# Mutating a nanobody against HIV-1 protease

The target was HIV-1 protease: PQITLWQRPIVTIKIGGQLREALLNTGADDTVLEDIDLPGRWKPKLIVGIGGFVKVRQYEQVPIEIAGHKVVGTVLIGPTPSNIIGRNLMTQLGATLNF

The starting binder was a 126-residue nanobody (VHH): QVQLVESGGGPVEAGGSLRLSCAASGRAAGAYLYAWFRQAPGKEREFLSVLNWRSGSTSIADSVKGRFTMSRDPAKITVYLQMNGLKPEDTAVYYCAAKVIRGDDFGYYRVDKLDWGQGTQVTVSS

Folding the sequences together gives this model.
């Protein structure tokens, strides 16, 4: 996928049969999404960012479609002000920043 | 190499105050964020506060808001936790943690993947 530097890289994702919008964010290690009901096992995890602290459910090996590309990886589900696709999934997409 | 050293703990009477320090050394000068946690015996680690190093802005857990504040000294590469109105339930080991690799305001980082100090004991007597 290709993005331009002056636009927010917001993409459509499909996860758990549900459509959402999410920000592609190279500043984030992990993918954090809210309000998604996923089947299967999860582990409680704690995450922290500049705005505070969040308890999340960590689901592993989650199939997710990002901007039309199917990948499988770890997704953290919990209350977040923005849905974020982090580097853990962006590396699977082969996404690059071109200058 | 990140090294974080907490200090300033110790015994204190209820109602008293303590100021904890966390000095960063090595390549940690100006880590992206710093955070304070604590862990009481038999309990899980509890988040207290986080600080954006560059701006100095902080976020404080509701459980200690109004009593605890976090700050920094850029010259010493040190963050602080000022604890006022201490209560026996504040007795715990207090930990400093940091995220050294750059991030942004939207990024979240797994707590178990942060760089951690070894902790400093705070004991509040009745």

The site spanned the protease flap, from K45 to V54, and the cleft beside it, lined by N25, G27, A28, D29 and D30. The nanobody laid CDR3 along the flap and into the cleft, while CDR1 and CDR2 met the flap's tip and framework residues F37 and F47 covered the target's F53. Numbering runs sequentially along each chain, without an antibody scheme.

All structures and binding effects described here are model predictions, not experimental findings. Each mutant was made from the running best, initially the starting design, and compared with it.

## L33G/Y108H

The binder's L33, in CDR1, rested against the target's G49 and I50, and Y108, in CDR3, lay against flap residues I47, V48, G49 and V54. When L33G/Y108H was introduced, the predicted complex was far weaker, and the binder could not be placed reliably. Both mutations removed hydrophobic surface from the flap contact, but their effects cannot be separated.

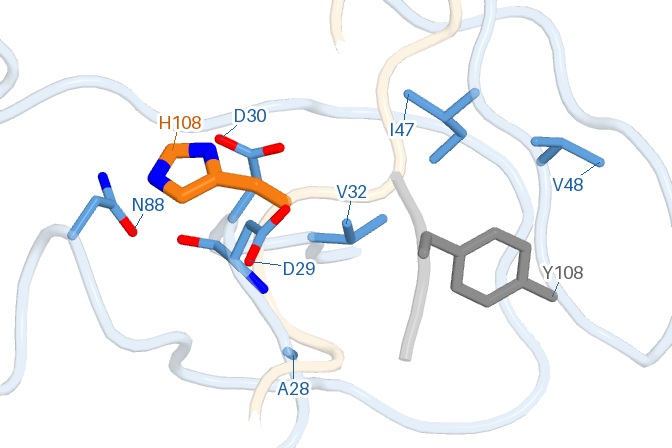
Y108H laid onto the earlier design's pose near target residues D29, D30, I47 and V48, with the old side chain gray, the new one orange and the target's residues blue. Here and below, any dashes link polar atoms that lie close in one sampled model; the text goes by what most predictions agree on, which may be fewer bonds.

## Y109F

Y109, in CDR3, hydrogen-bonded to the target's G27 backbone, leaned on D29 and paired backbone to backbone with V48. The Y109F form was predicted to grip the target about as tightly as the running best, and was not kept. Phenylalanine lost only the G27 bond, which suggests that the hydroxyl contributed little.

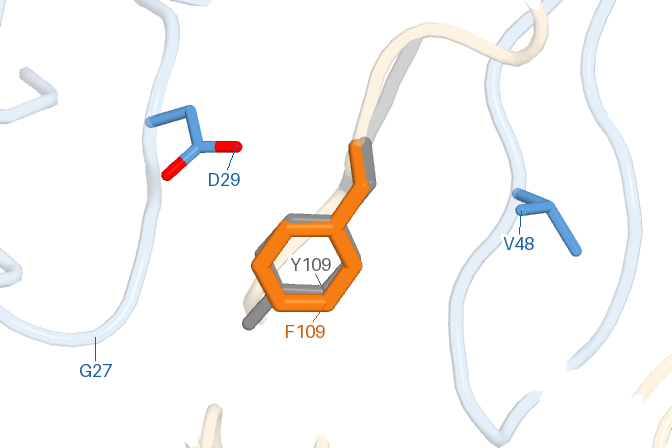
Y109F with target residues G27, D29 and V48.

## Y108F

This mutation took the hydroxyl off Y108, the ring lying against the target's I47, V48, G49 and V54. The variant's predicted binding was weaker than that of the running best. No dependable pose emerged, and since the tyrosine had shown no hydrogen bond, its contacts do not explain the loss.

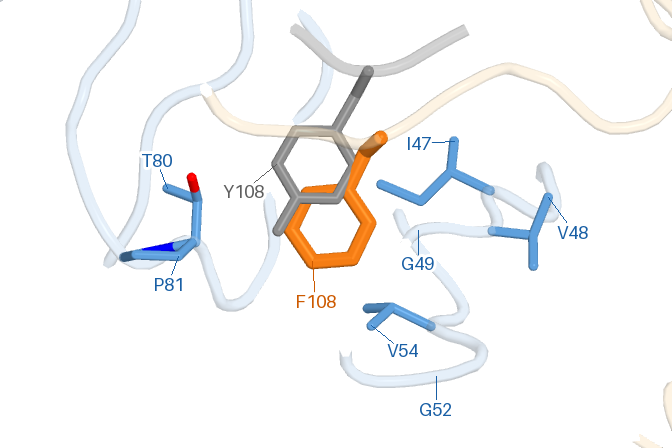
Y108F with target residues I47, V48, G49, V54 and P81.

## Y109E

Here glutamate replaced the binder's Y109, which sat beside the target's G27, D29 and V48. Predicted binding after Y109E was far worse, and the pose became uncertain. The likely problem was trading a ring for a negative charge next to the target's acidic D29.

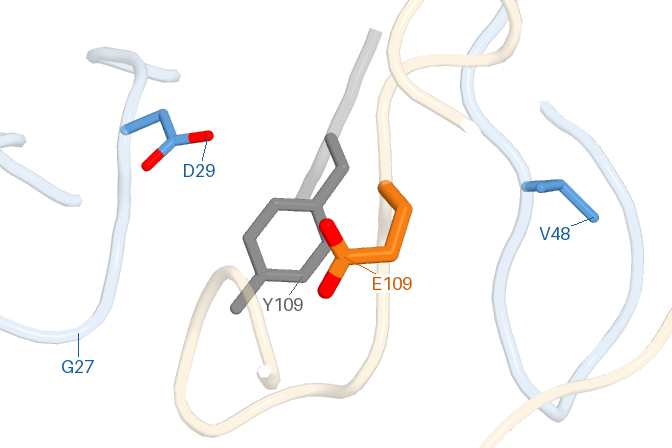
Y109E with target residues G27, D29 and V48.

## F106E/D112N

In CDR3, F106 only grazed the target's R8, N25, S82 and I84, while D112 formed a salt bridge with K45. With F106E/D112N, the binder appeared in the prediction to bind less tightly. E106 remained a marginal contact and N112 found no stable partner, although the binder's R110 no longer sat close to the like-charged K45. Losing the salt bridge is a plausible cause, but E106 may have contributed.

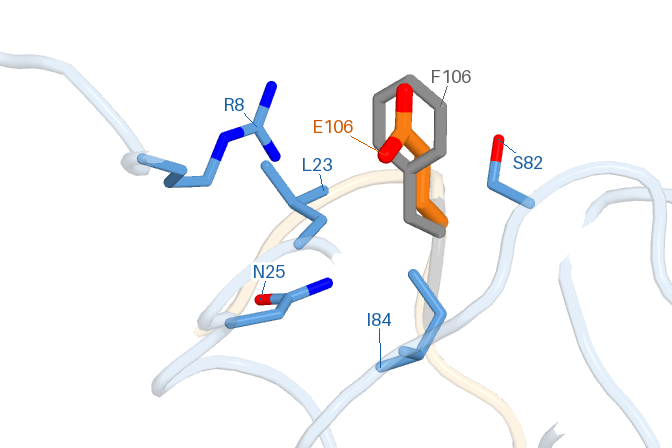
F106E with target residues R8, L23, N25, S82 and I84.

## Y109H

Histidine offered a smaller, more polar ring in place of Y109, the neighbor of the target's G27, D29 and V48. When it was introduced, the modelled complex was about as tight as before, and the mutation was not kept. H109 retained the V48 backbone pairing and hydrogen-bonded to D29, while the G27 bond and the bond from the binder's D104 to the target's N25 disappeared. The position seemed to accept different uncharged aromatic rings.

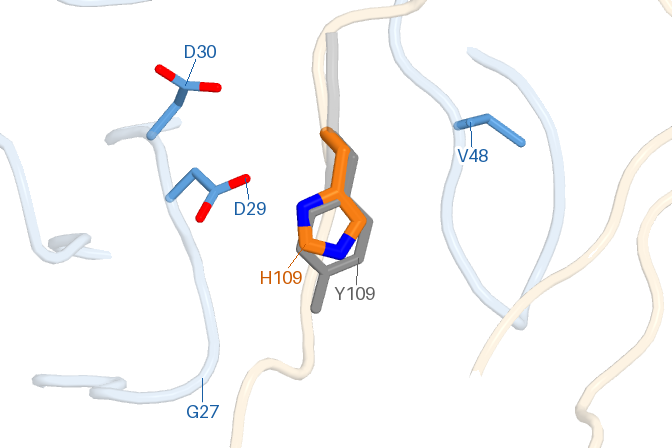
Y109H with target residues G27, D29, D30 and V48.

## D112I

This mutation put a branched hydrocarbon in place of D112, the salt-bridge partner of the target's K45. The D112I form was predicted to grip far less tightly, and had no well-defined position on the target. As a single mutation, it showed that this residue mattered, probably because isoleucine offers the lysine neither a charge nor a hydrogen bond.

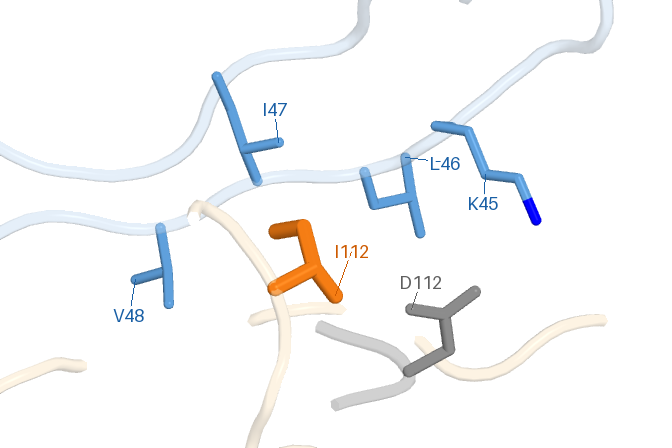
D112I laid onto the earlier design's pose, with target residues K45, L46, I47 and V48.

## S59N/G107S

S59, in CDR2, hydrogen-bonded to the target's G51 backbone, and G107, in CDR3, just brushed N25, A28 and the flap. This variant's predicted binding was stronger, and it became the running best. N59 kept the G51 bond and nestled against that residue, while S107 hydrogen-bonded to the target's N25 and contacted A28. The serine probably occupied room that glycine had left empty, though either mutation could account for the gain.

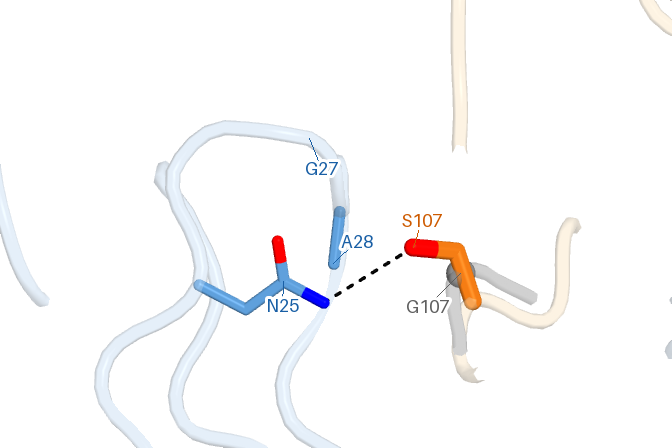
G107S with target residues N25, G27 and A28.

## L33Y/Y108W/D112W

The binder's L33 touched the target's G49 and I50, Y108 lay along the flap and now also reached P81, and D112 paired with K45. Predicted binding after all three became larger aromatics was far worse, with no trustworthy pose. Given D112I, losing the aspartate could have been enough, so this says little about the other two mutations.

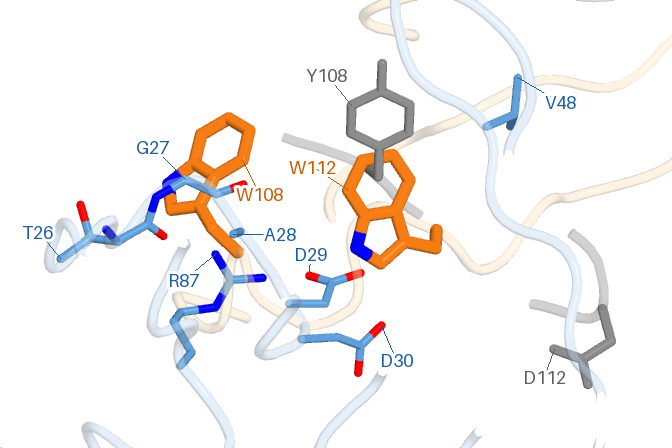
Y108W and D112W laid onto the earlier design's pose, with target residues including G27, D29, D30, V48 and R87.

## N52Q/Y109L

N52, in CDR2, contacted the target's I50, and Y109 met G27, D29 and V48. With N52Q/Y109L, the binder was predicted to bind far less tightly, and its placement was unresolved. Leucine may be a poor substitute for a flat ring at 109, but the longer glutamine could equally have disturbed the fit at the flap's tip.

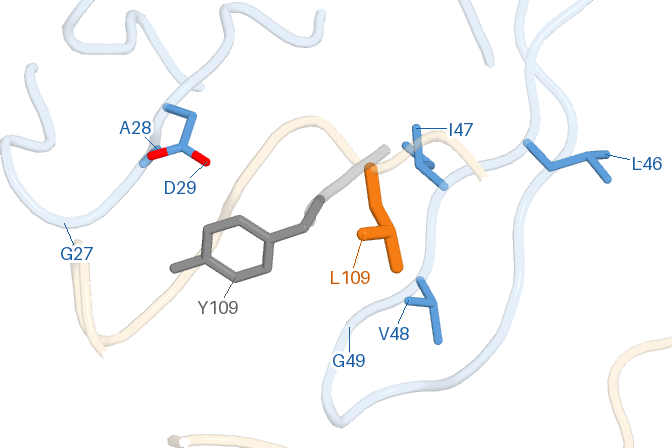
Y109L laid onto the earlier design's pose, with target residues including G27, D29 and V48.

## N59S/Y108G/Y109F

The binder's N59 bonded to the target's G51, Y108 covered the flap and P81, and Y109 lay against D29. When these three mutations were introduced, the predicted complex was far weaker and its geometry unreliable. Serine at 59 and phenylalanine at 109 had both been tolerated earlier, so stripping away the ring at 108 is the leading suspect.

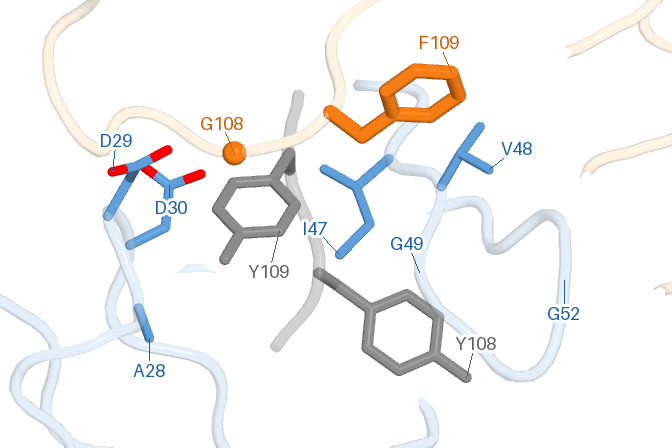
Y109F and Y108G with target residues including D29, I47, V48 and G49.

## L33Q/N52I

The binder's L33 and N52 both touched the target's I50, and L33 also met G49. The L33Q/N52I form was predicted to grip far less tightly, without settling into a clear pose. A polar glutamine beside I50 or a branched isoleucine at 52 might have fitted poorly, but neither was tested alone.

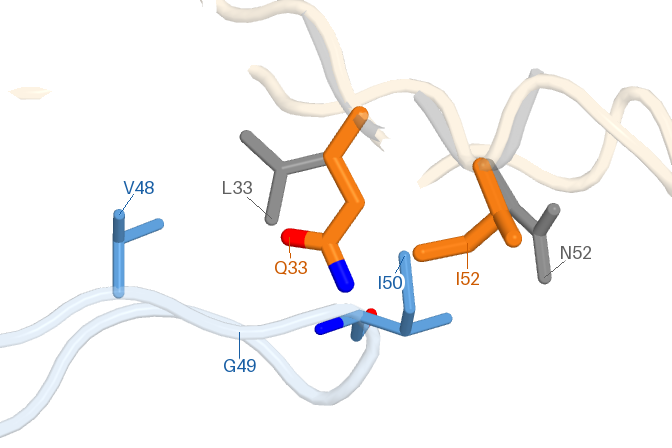
L33Q and N52I laid onto the earlier design's pose, with target residues V48, G49 and I50.

## S107T

This mutation added a methyl group to S107, which hydrogen-bonded to the target's N25 and touched A28. The variant's predicted binding was stronger, making it the new running best. T107 kept both interactions, but its neighbors shifted. The binder's R110 reached the target's L76, and K113 formed a salt bridge with the target's D30. Meanwhile, D104 lost its bond to N25, and Y109 let go of G27 and D29. The methyl may have filled the cleft more snugly or restrained the loop.

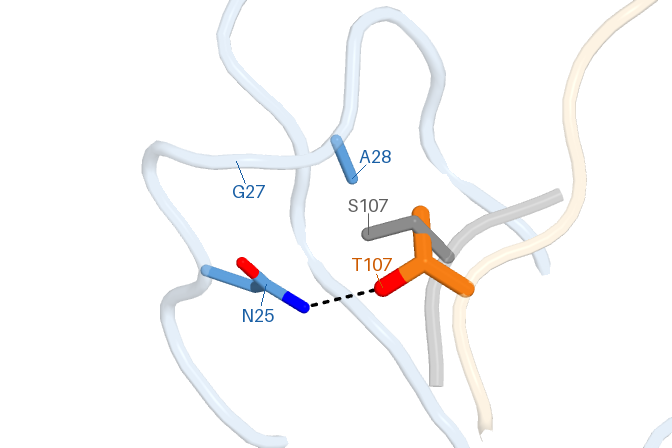
S107T with target residues N25, G27 and A28.

## S57A

S57, in CDR2, made no lasting contact with the target. Predicted binding after S57A was on par with that of the running best, which kept its serine. Alanine made no lasting contact either, as expected for a position then outside the interface.

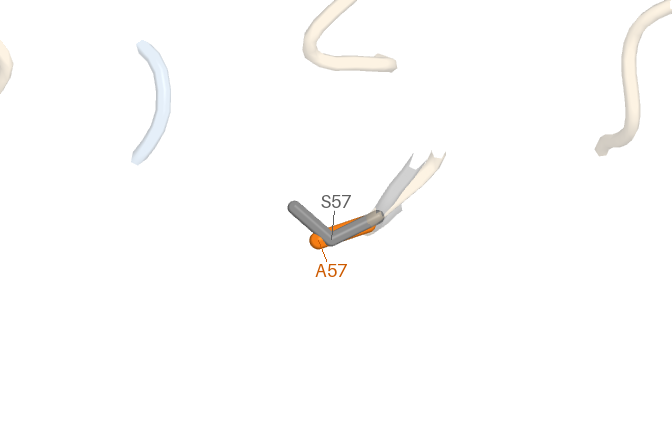
S57A, with no target residue close enough to be drawn.

## N52D/I101L/R110G

The binder's N52 touched the target's I50, and I101, in CDR3, had no regular partner. R110 lay against the target's D30 and L76 and hydrogen-bonded to Q58, despite the nearby positive K45. With N52D/I101L/R110G, the binder appeared to bind far less tightly in the model. D52 still met I50 and L101 skimmed G27 and R87, but G110 retained only glancing contacts. Losing the arginine's reach was probably costly, although the new charge beside I50 may also have hurt.

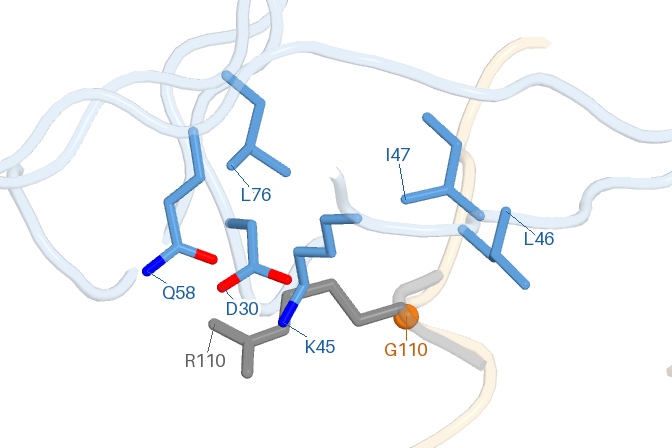
R110G with target residues D30, K45, L46, I47, Q58 and L76.

## Y108F revisited

In the current background, Y108 touched the target's I47, V48, G49, V54 and P81. When Y108F was introduced, the predicted complex was again weaker. This time the pose was clear, and phenylalanine touched the same residues, so the contacts give no explanation. The pocket may prefer a larger ring bearing a polar group.

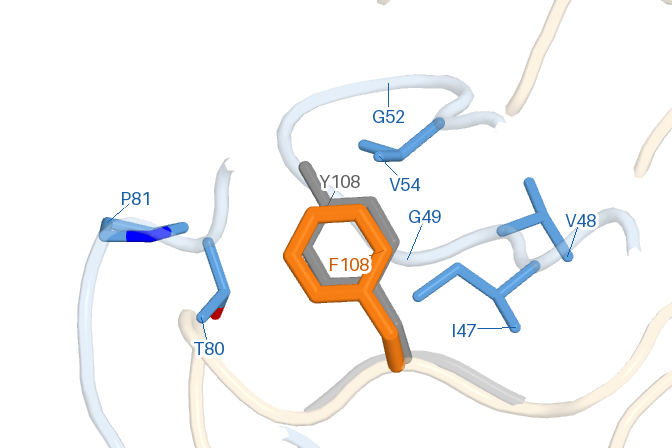
Y108F with target residues I47, V48, G49, V54 and P81.

## L33F/G103T

The binder's L33 rested on the target's G49 and I50, while G103, in CDR3, scarcely reached G27. The L33F/G103T form was predicted to grip less tightly. Yet F33 extended to the target's V48, T103 pressed against G27, and the binder's D104, D105 and F106 picked up N25, I50 and L23, respectively. The binder's V50 did lose V48, but the contacts hardly account for the result. Replacing the glycine may have strained the loop.

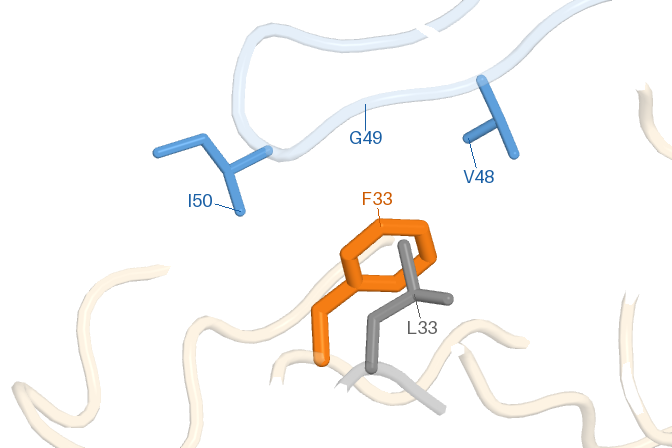
L33F with target residues V48, G49 and I50.

## G30D/L51A/Y108W

The binder's G30, in CDR1, had no stable target contact, L51, in CDR2, grazed the target's I50, and Y108 lay against the flap and P81. This variant's predicted binding was stronger, and all three mutations were carried forward. The binder's D30 and A51 remained peripheral. W108 kept the flap contacts, gave up P81, reached the target's V32, G51 and T80, and hydrogen-bonded to T80.

Around the flap's tip, the binder's Y32 and L33 loosened, while its V50 gained G49 and S57 gained I50. The binder's R102 also approached the like-charged R87 of the target. A large indole with a hydrogen-bond donor is the likeliest source of the gain, though no mutant isolated it.

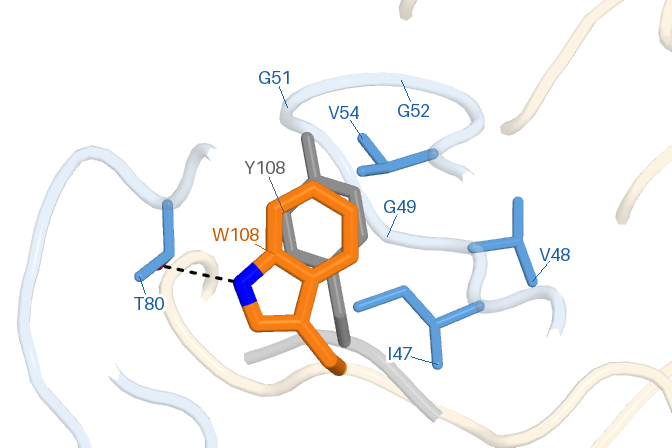
Y108W with target residues I47, V48, G49, G51, V54 and T80.

## L33I/T107S

By now the binder's L33 only brushed the target's I50, while T107 bonded to N25 and touched A28. Predicted binding after L33I/T107S was worse. I33 merely grazed G49, and S107 kept the threonine's interactions and added a bond to the target's G27 backbone. The binder's K99 and D104 regained D29 and N25, and R102 moved away from R87, but L114 lost the target's V48. The extra polar contacts evidently did not compensate. This agrees with the earlier preference for threonine, although I33 may share the blame.

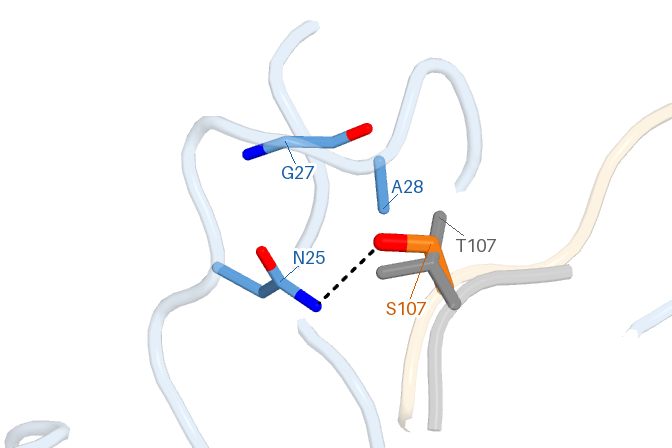
T107S with target residues N25, G27 and A28.

## The final design

The best design overall came from the G30D/L51A/Y108W mutant: QVQLVESGGGPVEAGGSLRLSCAASGRAADAYLYAWFRQAPGKEREFLSVANWRSGSTNIADSVKGRFTMSRDPAKITVYLQMNGLKPEDTAVYYCAAKVIRGDDFTWYRVDKLDWGQGTQVTVSS

It differed from the start by G30D/L51A/S59N/G107T/Y108W and was predicted to bind far better, with a well-defined interface. In its final model, N59 bonded to the target's I50 backbone, and R102 and D104 formed salt bridges with the target's D29 and R8, respectively.

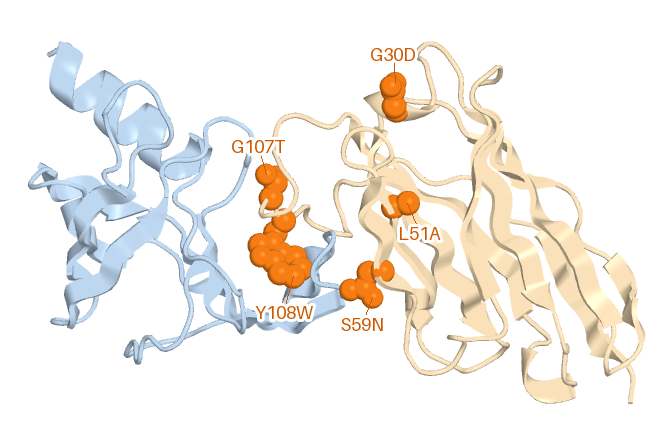
The whole final complex, with the target pale blue, the binder pale orange and side chains that differ from the start as orange spheres.

## What the target wants

The predictions favor a CDR3 that runs along the flap as a strand, with binder residues 109 and 111 pairing with the backbone of the target's V48 and L46. At 107 they favor threonine, whose hydroxyl reaches N25 while the side chain fits against A28. At 108 they favor a large aromatic with a polar group, and tryptophan, reaching from the flap to V32 and T80, featured in the best design. Position 109 accepted tyrosine, phenylalanine or histidine. Aspartate at 112, opposite K45, is worth keeping, and probably so is arginine at 110.

Outside CDR3, the best model retained F37 and F47 over the target's F53, with V50, N52 and N59 around the flap's tip. Every mutant altering the binder's L33 or N52 was predicted to bind worse, but always alongside other changes. The clearest things to avoid are glutamate at 109, phenylalanine at 108 and isoleucine at 112. Extra contacts alone did not guarantee better predicted binding.